Designing an antibody Fv against an ATP-binding cassette domain-containing protein

The target, from Gammaproteobacteria, possibly one domain of the full protein: MKLERLRPLLGEPLSLEVPAGCTCFVRGPSGAGKSLLLRAVADLDPNEGEVFVGTLRRSRVPAHRWRRLAGYLPAESHWWEDRVGDHHSHWDLSLLERLGFGAEVLGWQVARLSTGERQRLALARLLSNEPAALLLDEPVANLDSANAERVVGVIRDYQENRRTPILWVSHGSENETTPCRGTLWLKKGRVVKLETAWN

The starting Fv: VH: QVQLVESGGGVVQPGRSLRLSCAASGFTLNNFIIHWVRQAPGKGLEWVALIIVALNTTYYSDSVKGRFTISRDNSKNTLYLQLKSLRPDDTAVYYCVGEEIRSEGYYPDHWGQGTLVTVSS VL: DIQMTQSPSSLSASIGDRVTITCRASRHIGNDVNWYQHKPGRAPKLLIYEAKNLHAGVPSRFSGSGSGTDFTFTISSLQPEDFATYYCQQIGPDGSAFGGGTKVDIK

Computed backbone of the complex, before any changes:
């Protein structure tokens, strides 16, 4: 995944390359522009510059298709139907099981779900689109250690099987070490440090 | 234990140059945004300049832009502030201030004790 | 450049009083405000960062609030050791600005 002079809302242009199968963590204080960066890559807010995933150039892909390709998981998931199963045409039952759910969860009302359950189900819904890149905003922040390990394991396996580049926003320590990783440090939309270990 | 020690202050005539040092111990400079802050006698605090050390990127206040330059010696874990074309209103105690880049937040909590620059004829 | 307008420039108060200091930024700066205590002969001490967060070891009688352009610093019950000059600071990735300071004299 390659960012070419990408300018998020309230940010400065930045260029970054996350190799296939590698994770770049995005860090900084609240208001540093971490979520705005992810939203710019996903083309959800006004932005400038270019993004590539593999050979696909964002400017040459319709916006709705780009958003499925560059899969964005926000910190707080959005649900618009009454029942879980109504939010996607296809659900991977083995993925649900790995996240701690039986198939009966698809019949549950969203109002019944805890915040942690909503977030894990939002990940299952996102991965059902088979995205070529992942943009993860605090995917484990509101989870206990057992469920955080389930989510990290699912994301790791998805990345390993598909060589998925990942941008991962986290305010805390990660529960997972990946050999191909980097860390991008932001302050108010500006890069203040970049560390990389791409092998 | 993060420590910053300024040195190189002294008395100089107007129009002359001086170089201040900010020596760091207990950490590497790359993890920091380092500021220079000054206080003239009887006046408040004034921000002078900063360096984003990992990127070697510098910014200066309008009052010193074009006259002051930050430079770095990685072998000595030391930053320098070169003061050129000094004026009497540059007379101040100069502080080197560390803002650590970390997950909890960035805030400038590492202050040196300051070094006095006096510009007089 | 961002300007920080701090008021009052000085005040006198008795031990136990509630003290309030304000800063106004010339444009919207989110929560990019720090507050410092400065005593003669010492380096400034960080009290509050990101508008409202207490720095480690700072007594709970100190607090900060506000966002955007208007910021407030409060000492809930003034103590003898609190006589000092207090400064607000806007701090960003490419620059910073201090308020003019508020001298707090204990009566």
């Amino acid at each position: 995944m390659k960012l070419e002079r990408l300018r998020p809302l309230l940010g400065e242009p930045l260029s970054l390359e996350v190799p296939a199968g590698c994770t770049c963590f995005v860090r900084g204080p609240s208001g540093a522009g971490k979520s705005l960066l992810l939203r710019a890559v996903a083309d959800l807010d006004p932005n400038e510059g270019e993004v590539f995933v593999g050979t696909l150039r964002r400017s040459r892909v319709p916006a709705h298709r780009w958003r499925r390709l560059a899969g964005y998981l926000p910190a707080e998931s959005h649900w618009w139907e009454d029942r879980v199963g109504d939010h996607h045409s296809h659900w991977d039952l083995s993925l649900l099981e790995r996240l701690g759910f039986g198939a009966e969860v698809l019949g549950w009302q969203v109002a019944r779900l805890s915040t942690g359950e909503r977030q894990r189900l939002a990940l299952a819904r996102l991965l059902s689109n088979e995205p070529a890149a992942l943009l993860l905003d605090e995917p484990v922040a509101n989870l206990d250690s057992a469920n955080a390990e389930r989510v990290v394991g699912v994301i790791r396996d998805y990345q390993e099987n598909r060589r998925t580049p990942i941008l991962w926003v986290s305010h805390g320590s990660e529960n997972e070490t990946t050999p191909c990783r980097g860390t991008l440090w932001l302050k108010k939309g500006r890069v203040v440090k970049l560390e990389t270990a791409w092998n | 234990q993060v420590q910053l020690v300024e040195s190189g202050g002294g008395v100089v005539q107007p129009g002359r140059s001086l170089r201040l040092s900010c020596a760091a111990s207990g950490f590497t400079l790359n993890n920091f945004i380092i500021h220079w802050v000054r206080q003239a006698p009887g006046k408040g605090l004034e921000w002078v300049a900063l360096i984003i050390v990992a990127l070697n990127t510098t910014y200066y206040s309008d009052s010193v832009k074009g006259r002051f330059t930050i430079s770095r010696d990685n072998s000595k874990n030391t930053l320098y502030l070169q003061l050129k074309s000094l004026r009497p209103d540059d007379t101040a105690v100069y502080y080197c201030v560390g803002e650590e880049i970390r997950s909890e937040g960035y805030y400038p909590d590492h202050w040196g004790q300051g070094t006095l620059v006096t510009v007089s004829s | 450049d961002i300007q920080m307008t701090q008021s009052p420039s000085s005040l006198s108060a008795s031990i136990g009083d509630r003290v309030t200091i304000t800063c106004r930024a010339s444009r919207h700066i989110g929560n990019d405000v720090n507050w410092y205590q400065h005593k003669p002969g010492r380096a400034p001490k960080l009290l509050i960062y990101e508008a409202k967060n207490l720095h480690a070891g700072v007594p709970s009688r100190f607090s900060g609030s506000g966002s955007g352009t208007d910021f407030t610093f409060t000492i809930s019950s003034l103590q003898p050791e609190d006589f000092a000059t207090y400064y607000c600071q806007q701090i960003g990735p490419d620059g910073s600005a201090f308020g003019g300071g508020t001298k707090v004299d204990i009566k």

The site comprises target strand residues R27, W185, L186, K187 and R190 to K193, plus loop residues G28, P29, S30, H171, G172 and K188. Binder residues are marked VH or VL and numbered sequentially along each chain; unmarked residues belong to the target. Every structure and binding effect here is computed, not measured. Each variant is built on and compared with the reference, the best design so far.

VH R102 grazes W185, VL E50 grazes P29, and VL P93 rests against K187, K188 and R190. What follows from VH R102→L, VL E50→I and VL P93→I together?

Result: The predicted effect is strongly negative, and no reliable pose emerges. Replacing two charges and a rigid proline with hydrophobic side chains may suit this polar site poorly, but the swaps cannot be judged separately.

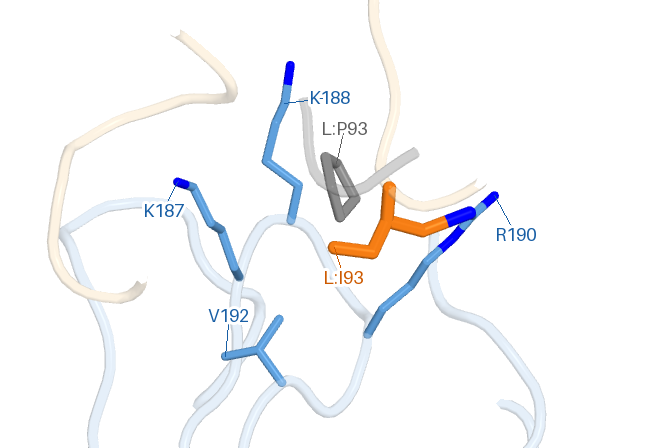
VL P93→I beside K187, K188, R190 and V192, with the old side chain gray, the new one orange and target residues blue. Here and below, any dashes link polar atoms that lie close in one sampled model; some don't hold up in repeat predictions, and the text doesn't count them.

VH F32, in CDR-H1, has no lasting contact with the target. Does VH F32→N matter?

Result: The variant is expected to be a much weaker binder and cannot be placed with confidence. Target contacts do not explain this; the aromatic ring may support the loop's shape.

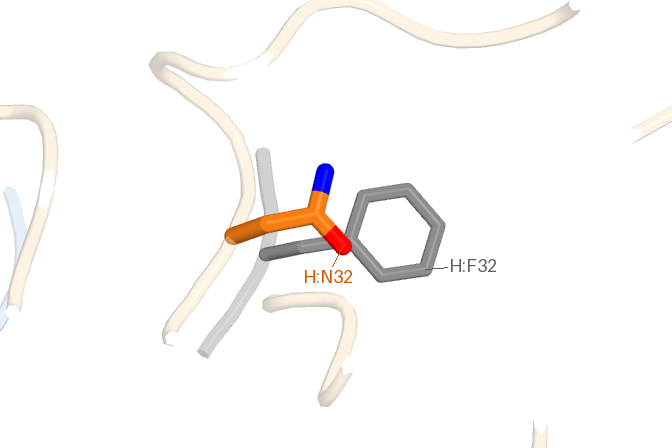
VH F32→N, with no target residue close enough to draw.

VH N31 hydrogen-bonds to K193, and VL G92 lightly touches K187. How do VH N31→D and VL G92→R fare?

Result: The pair is expected to hurt badly, leaving the pose uncertain. Aspartate could complement K193, so the bulky, positive arginine near K187 is the likelier culprit, though neither swap is tested alone.

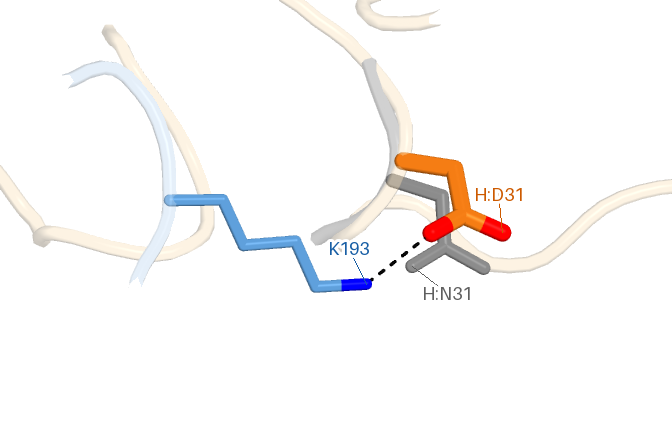
VH N31→D beside K193.

VH S103, in CDR-H3, brushes R27, G28, H171 and W185. What does VH S103→D do?

Result: The modelled interface improves, and this variant becomes the reference. The aspartate packs against R27 and forms a salt bridge with it. A loose contact becomes a charge pair, which probably accounts for the gain.

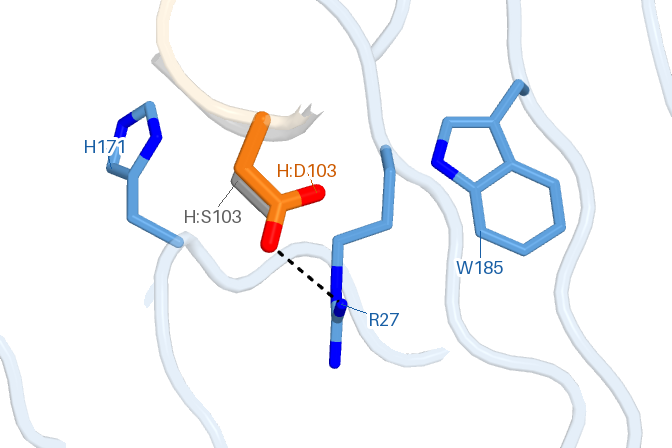
VH S103→D with R27, H171 and W185.

VH A54, in CDR-H2, lies against K193. What is the effect of VH A54→D?

Result: Predicted binding is about the same, so the reference stays. The aspartate keeps the K193 contact and hydrogen-bonds to the L194 backbone, but forms no salt bridge. The cost of shedding water from its charge may offset the new bond.

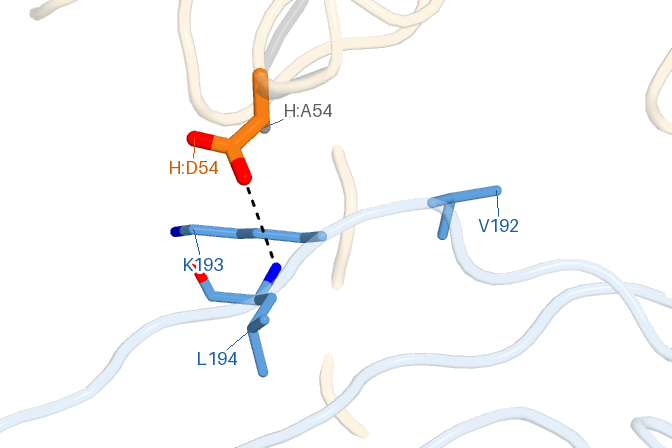
VH A54→D with V192, K193 and L194.

VH L55 sits on V191 and V192, while VH I34 and VL K52 make no steady target contact. What happens with VH I34→M, VH L55→E and VL K52→S?

Result: The predicted effect is positive, and all three swaps enter the reference. VH E55 still covers both valines, the other two positions remain out of contact, and VH I101 loses its packing on K193. These contacts do not explain the gain. A more negative Fv might suit the basic site, but no single swap can be credited.

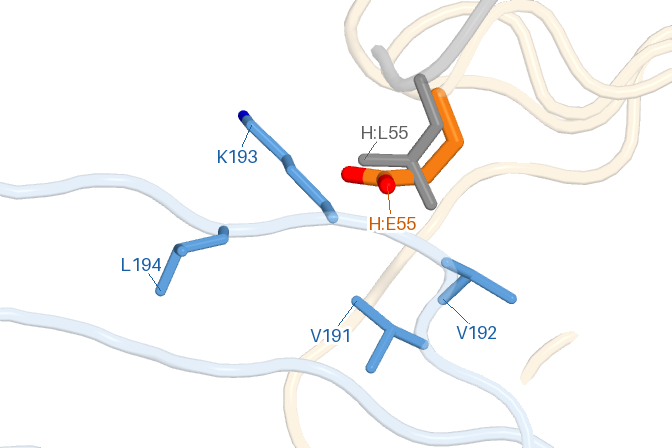
VH L55→E along V191, V192, K193 and L194.

VH I33 packs against V192. How does the design respond to VH I33→H?

Result: The modelled interface deteriorates sharply, with no trustworthy pose. A polar ring probably fits the valine less well than the branched hydrocarbon of isoleucine does.

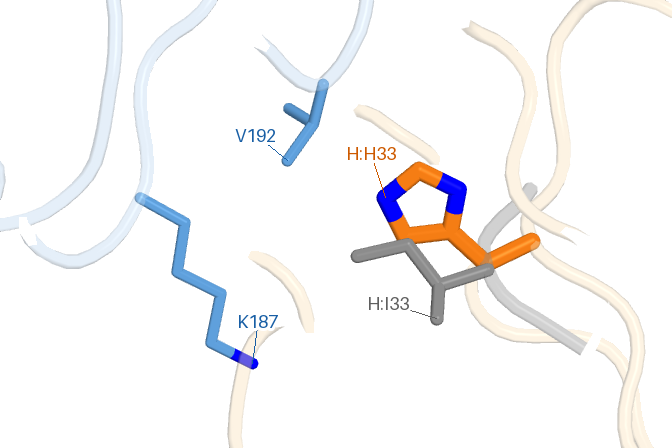
VH I33→H near K187 and V192.

VH E104 packs against H171 and hydrogen-bonds to it. What comes of shortening it with VH E104→D?

Result: The predicted effect is roughly neutral, and the swap is not kept. The aspartate leaves H171 and only skims G28, P29 and S30. Elsewhere, VH I101 regains K193, while VL D94 loses its salt bridge with R190. The H171 bond therefore seems dispensable.

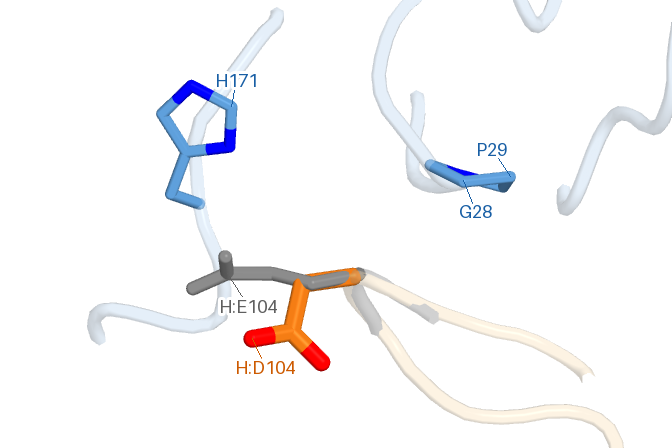
VH E104→D with G28, P29 and H171.

VH E55 covers V191 and V192. VH Y106 touches G28, P29, L186, K187 and V192, and hydrogen-bonds to the L186 backbone. What do VH E55→R and VH Y106→F do together?

Result: They are expected to help, and both pass into the reference. Arginine keeps the valine contacts, and phenylalanine keeps all of the tyrosine's partners except L186. VH I101 regains K193, and VL G92 loses a backbone hydrogen bond to K187. Which swap drives the gain is unclear. Leucine, glutamate and arginine all pack at VH 55, suggesting that the hydrocarbon stem matters more than the charge.

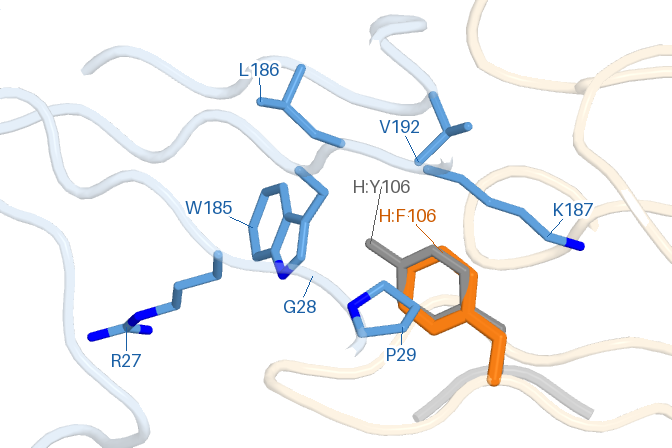
VH Y106→F with G28, P29, L186, K187 and V192 among its neighbors.

VH I33 contacts V192, VH E104 bonds to H171, and VL P93 meets K187, K188 and R190. How do VH I33→V, VH E104→D and VL P93→L combine?

Result: The variant is expected to be a far weaker binder. VH V33 no longer reaches V192, VH D104 leaves H171, VL L93 trades K188 for V192, and VH F106 loses G28. Since VH E104→D alone made little difference earlier, suspicion falls on the shortened VH 33 or the lost proline.

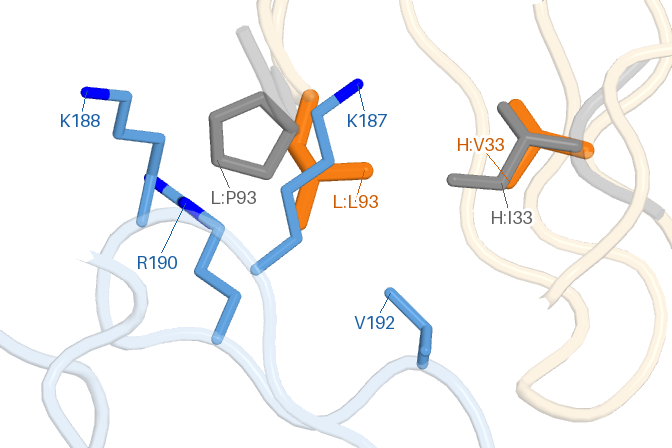
VL P93→L and VH I33→V with K187, K188, R190 and V192.

VH Y59 hydrogen-bonds to R190, and VH R102 has glancing contact with G28 and W185. What follows from VH Y59→D and VH R102→F?

Result: The predicted effect is heavily negative. VH D59 does form a salt bridge with R190, and VL P93 gains a backbone hydrogen bond to that arginine. However, VH F102 only grazes W185, and VH F106 slips off G28. Losing the tyrosine ring or disturbing CDR-H3 may outweigh the new charge pair.

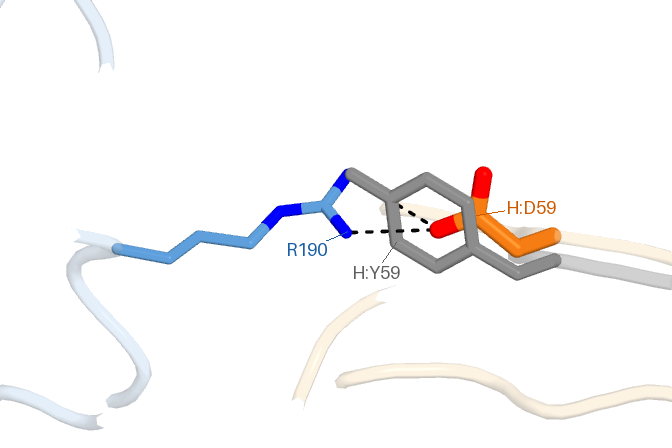
VH Y59→D beside R190.

VH N30 just reaches K193, and VH I52 presses on V192. What happens with VH N30→F and VH I52→M?

Result: The modelled interface deteriorates greatly. The phenylalanine packs on K193, but the methionine leaves V192 and only brushes R190 and V191. VH A54 moves from K193 onto both valines, making a backbone hydrogen bond with V192, while VH R55 loses them. CDR-H2 appears to shift, perhaps because flexible methionine anchors it less well than isoleucine.

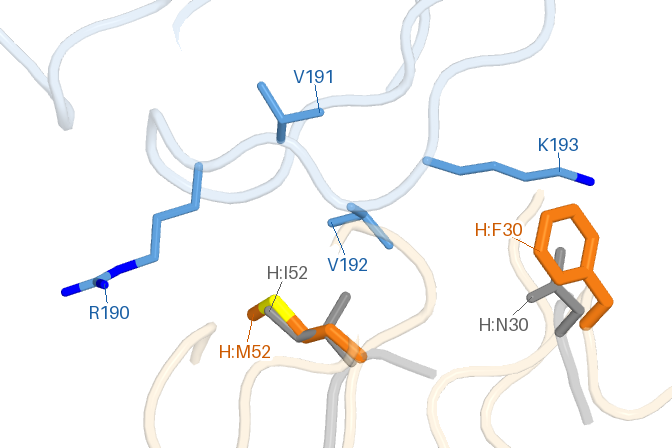
VH I52→M and VH N30→F along R190, V191, V192 and K193.

VH A54 packs on K193, VH R102 skims G28 and W185, and VH G105 skims P29. What is the effect of VH A54→V, VH R102→Q and VH G105→A?

Result: The set is expected to hurt severely, and no dependable pose is found. VH 54 tolerated aspartate, so added size alone is an unlikely cause. Valine's branching, the lost arginine or a CDR-H3 turn that needs glycine could each be responsible.

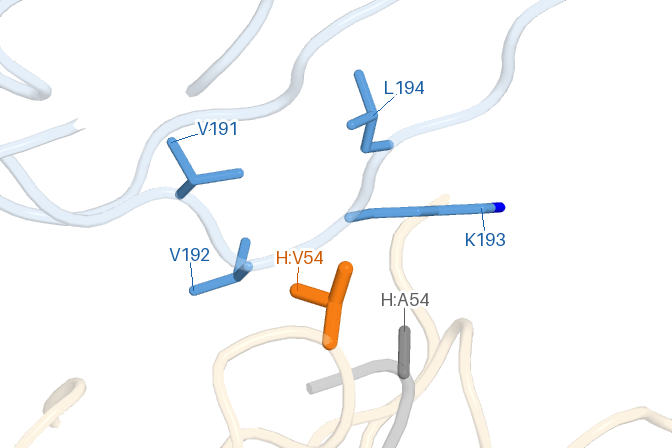
VH A54→V with V191, V192, K193 and L194.

VH R55 lies on V191 and V192, VH F106 contacts G28, P29, K187 and V192, and VL D32 forms a salt bridge with K188. How do VH R55→A, VH F106→R and VL D32→S fare?

Result: A much weaker binder is expected, and the Fv docks differently. VH A55 touches R7, VH R106 packs on D45 and P46 with a salt bridge to D45, and VL S32 has no steady partner. Removing three anchors at once probably leaves too little to hold the original site.

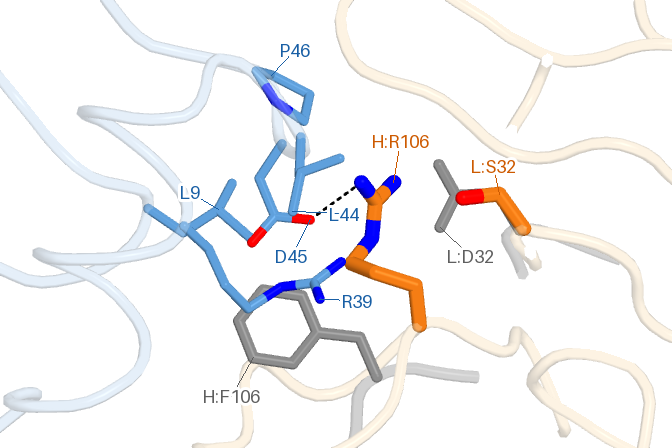
An overlay showing VH F106→R and VL D32→S with L9, R39, L44, D45 and P46.

VH R55 rests on both valines, VH I101 on W185, V192 and K193, and VL P93 on K187, K188 and R190. What comes of VH R55→Y, VH I101→P and VL P93→D?

Result: The predicted effect is strongly negative, with no convincing pose. Adding a proline to one CDR3 loop and removing one from the other could reshape both, although the tyrosine may also contribute.

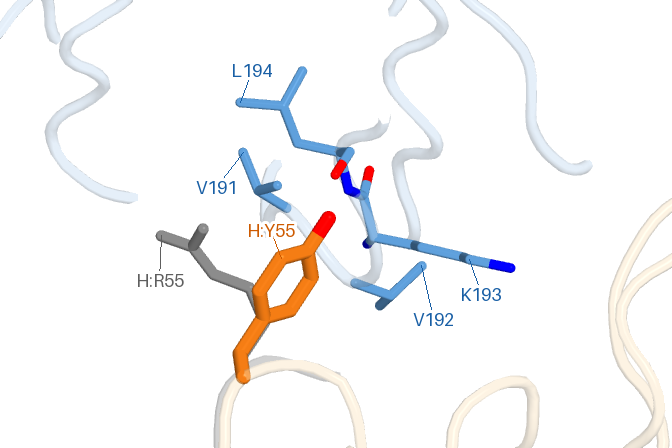
An overlay showing VH R55→Y with V191, V192, K193 and L194.

The best design overall carries VH I34→M, VH L55→R, VH S103→D, VH Y106→F and VL K52→S. It is expected to be a much stronger binder than the start, and its interface is modelled with confidence.

Its sequence: VH: QVQLVESGGGVVQPGRSLRLSCAASGFTLNNFIMHWVRQAPGKGLEWVALIIVARNTTYYSDSVKGRFTISRDNSKNTLYLQLKSLRPDDTAVYYCVGEEIRDEGFYPDHWGQGTLVTVSS VL: DIQMTQSPSSLSASIGDRVTITCRASRHIGNDVNWYQHKPGRAPKLLIYEASNLHAGVPSRFSGSGSGTDFTFTISSLQPEDFATYYCQQIGPDGSAFGGGTKVDIK

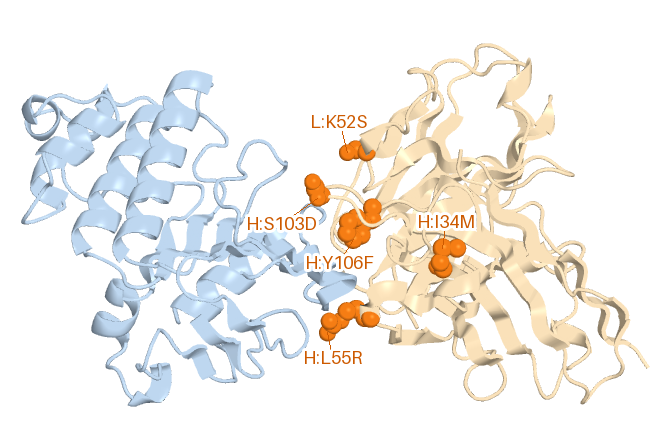
The final complex, with the target pale blue, the binder pale orange and changed side chains as orange spheres.

The predictions favor a hydrophobic center around V192: isoleucines at VH 33, 52 and 101, an aromatic ring at VH 106, and a side chain with a hydrocarbon stem at VH 55 that also covers V191. Around it, they favor acids facing the target's basic residues. Aspartate at VH 103, paired with R27, is the one gain traced to a single swap, and in the final model it also hydrogen-bonds to G28 and W185. VH E99 pairs with K187 and VL D32 with K188, while VH N31 and VH Y59 hydrogen-bond to K193 and R190.

VH 54 and VH 104 tolerate aspartate without predicted benefit. The predictions argue against asparagine at VH 32 and histidine at VH 33. They also favor keeping VL P93 and VH R102, although that evidence comes only from combined swaps. A new salt bridge or hydrogen bond is not enough by itself, and seems most useful when the existing packing stays intact.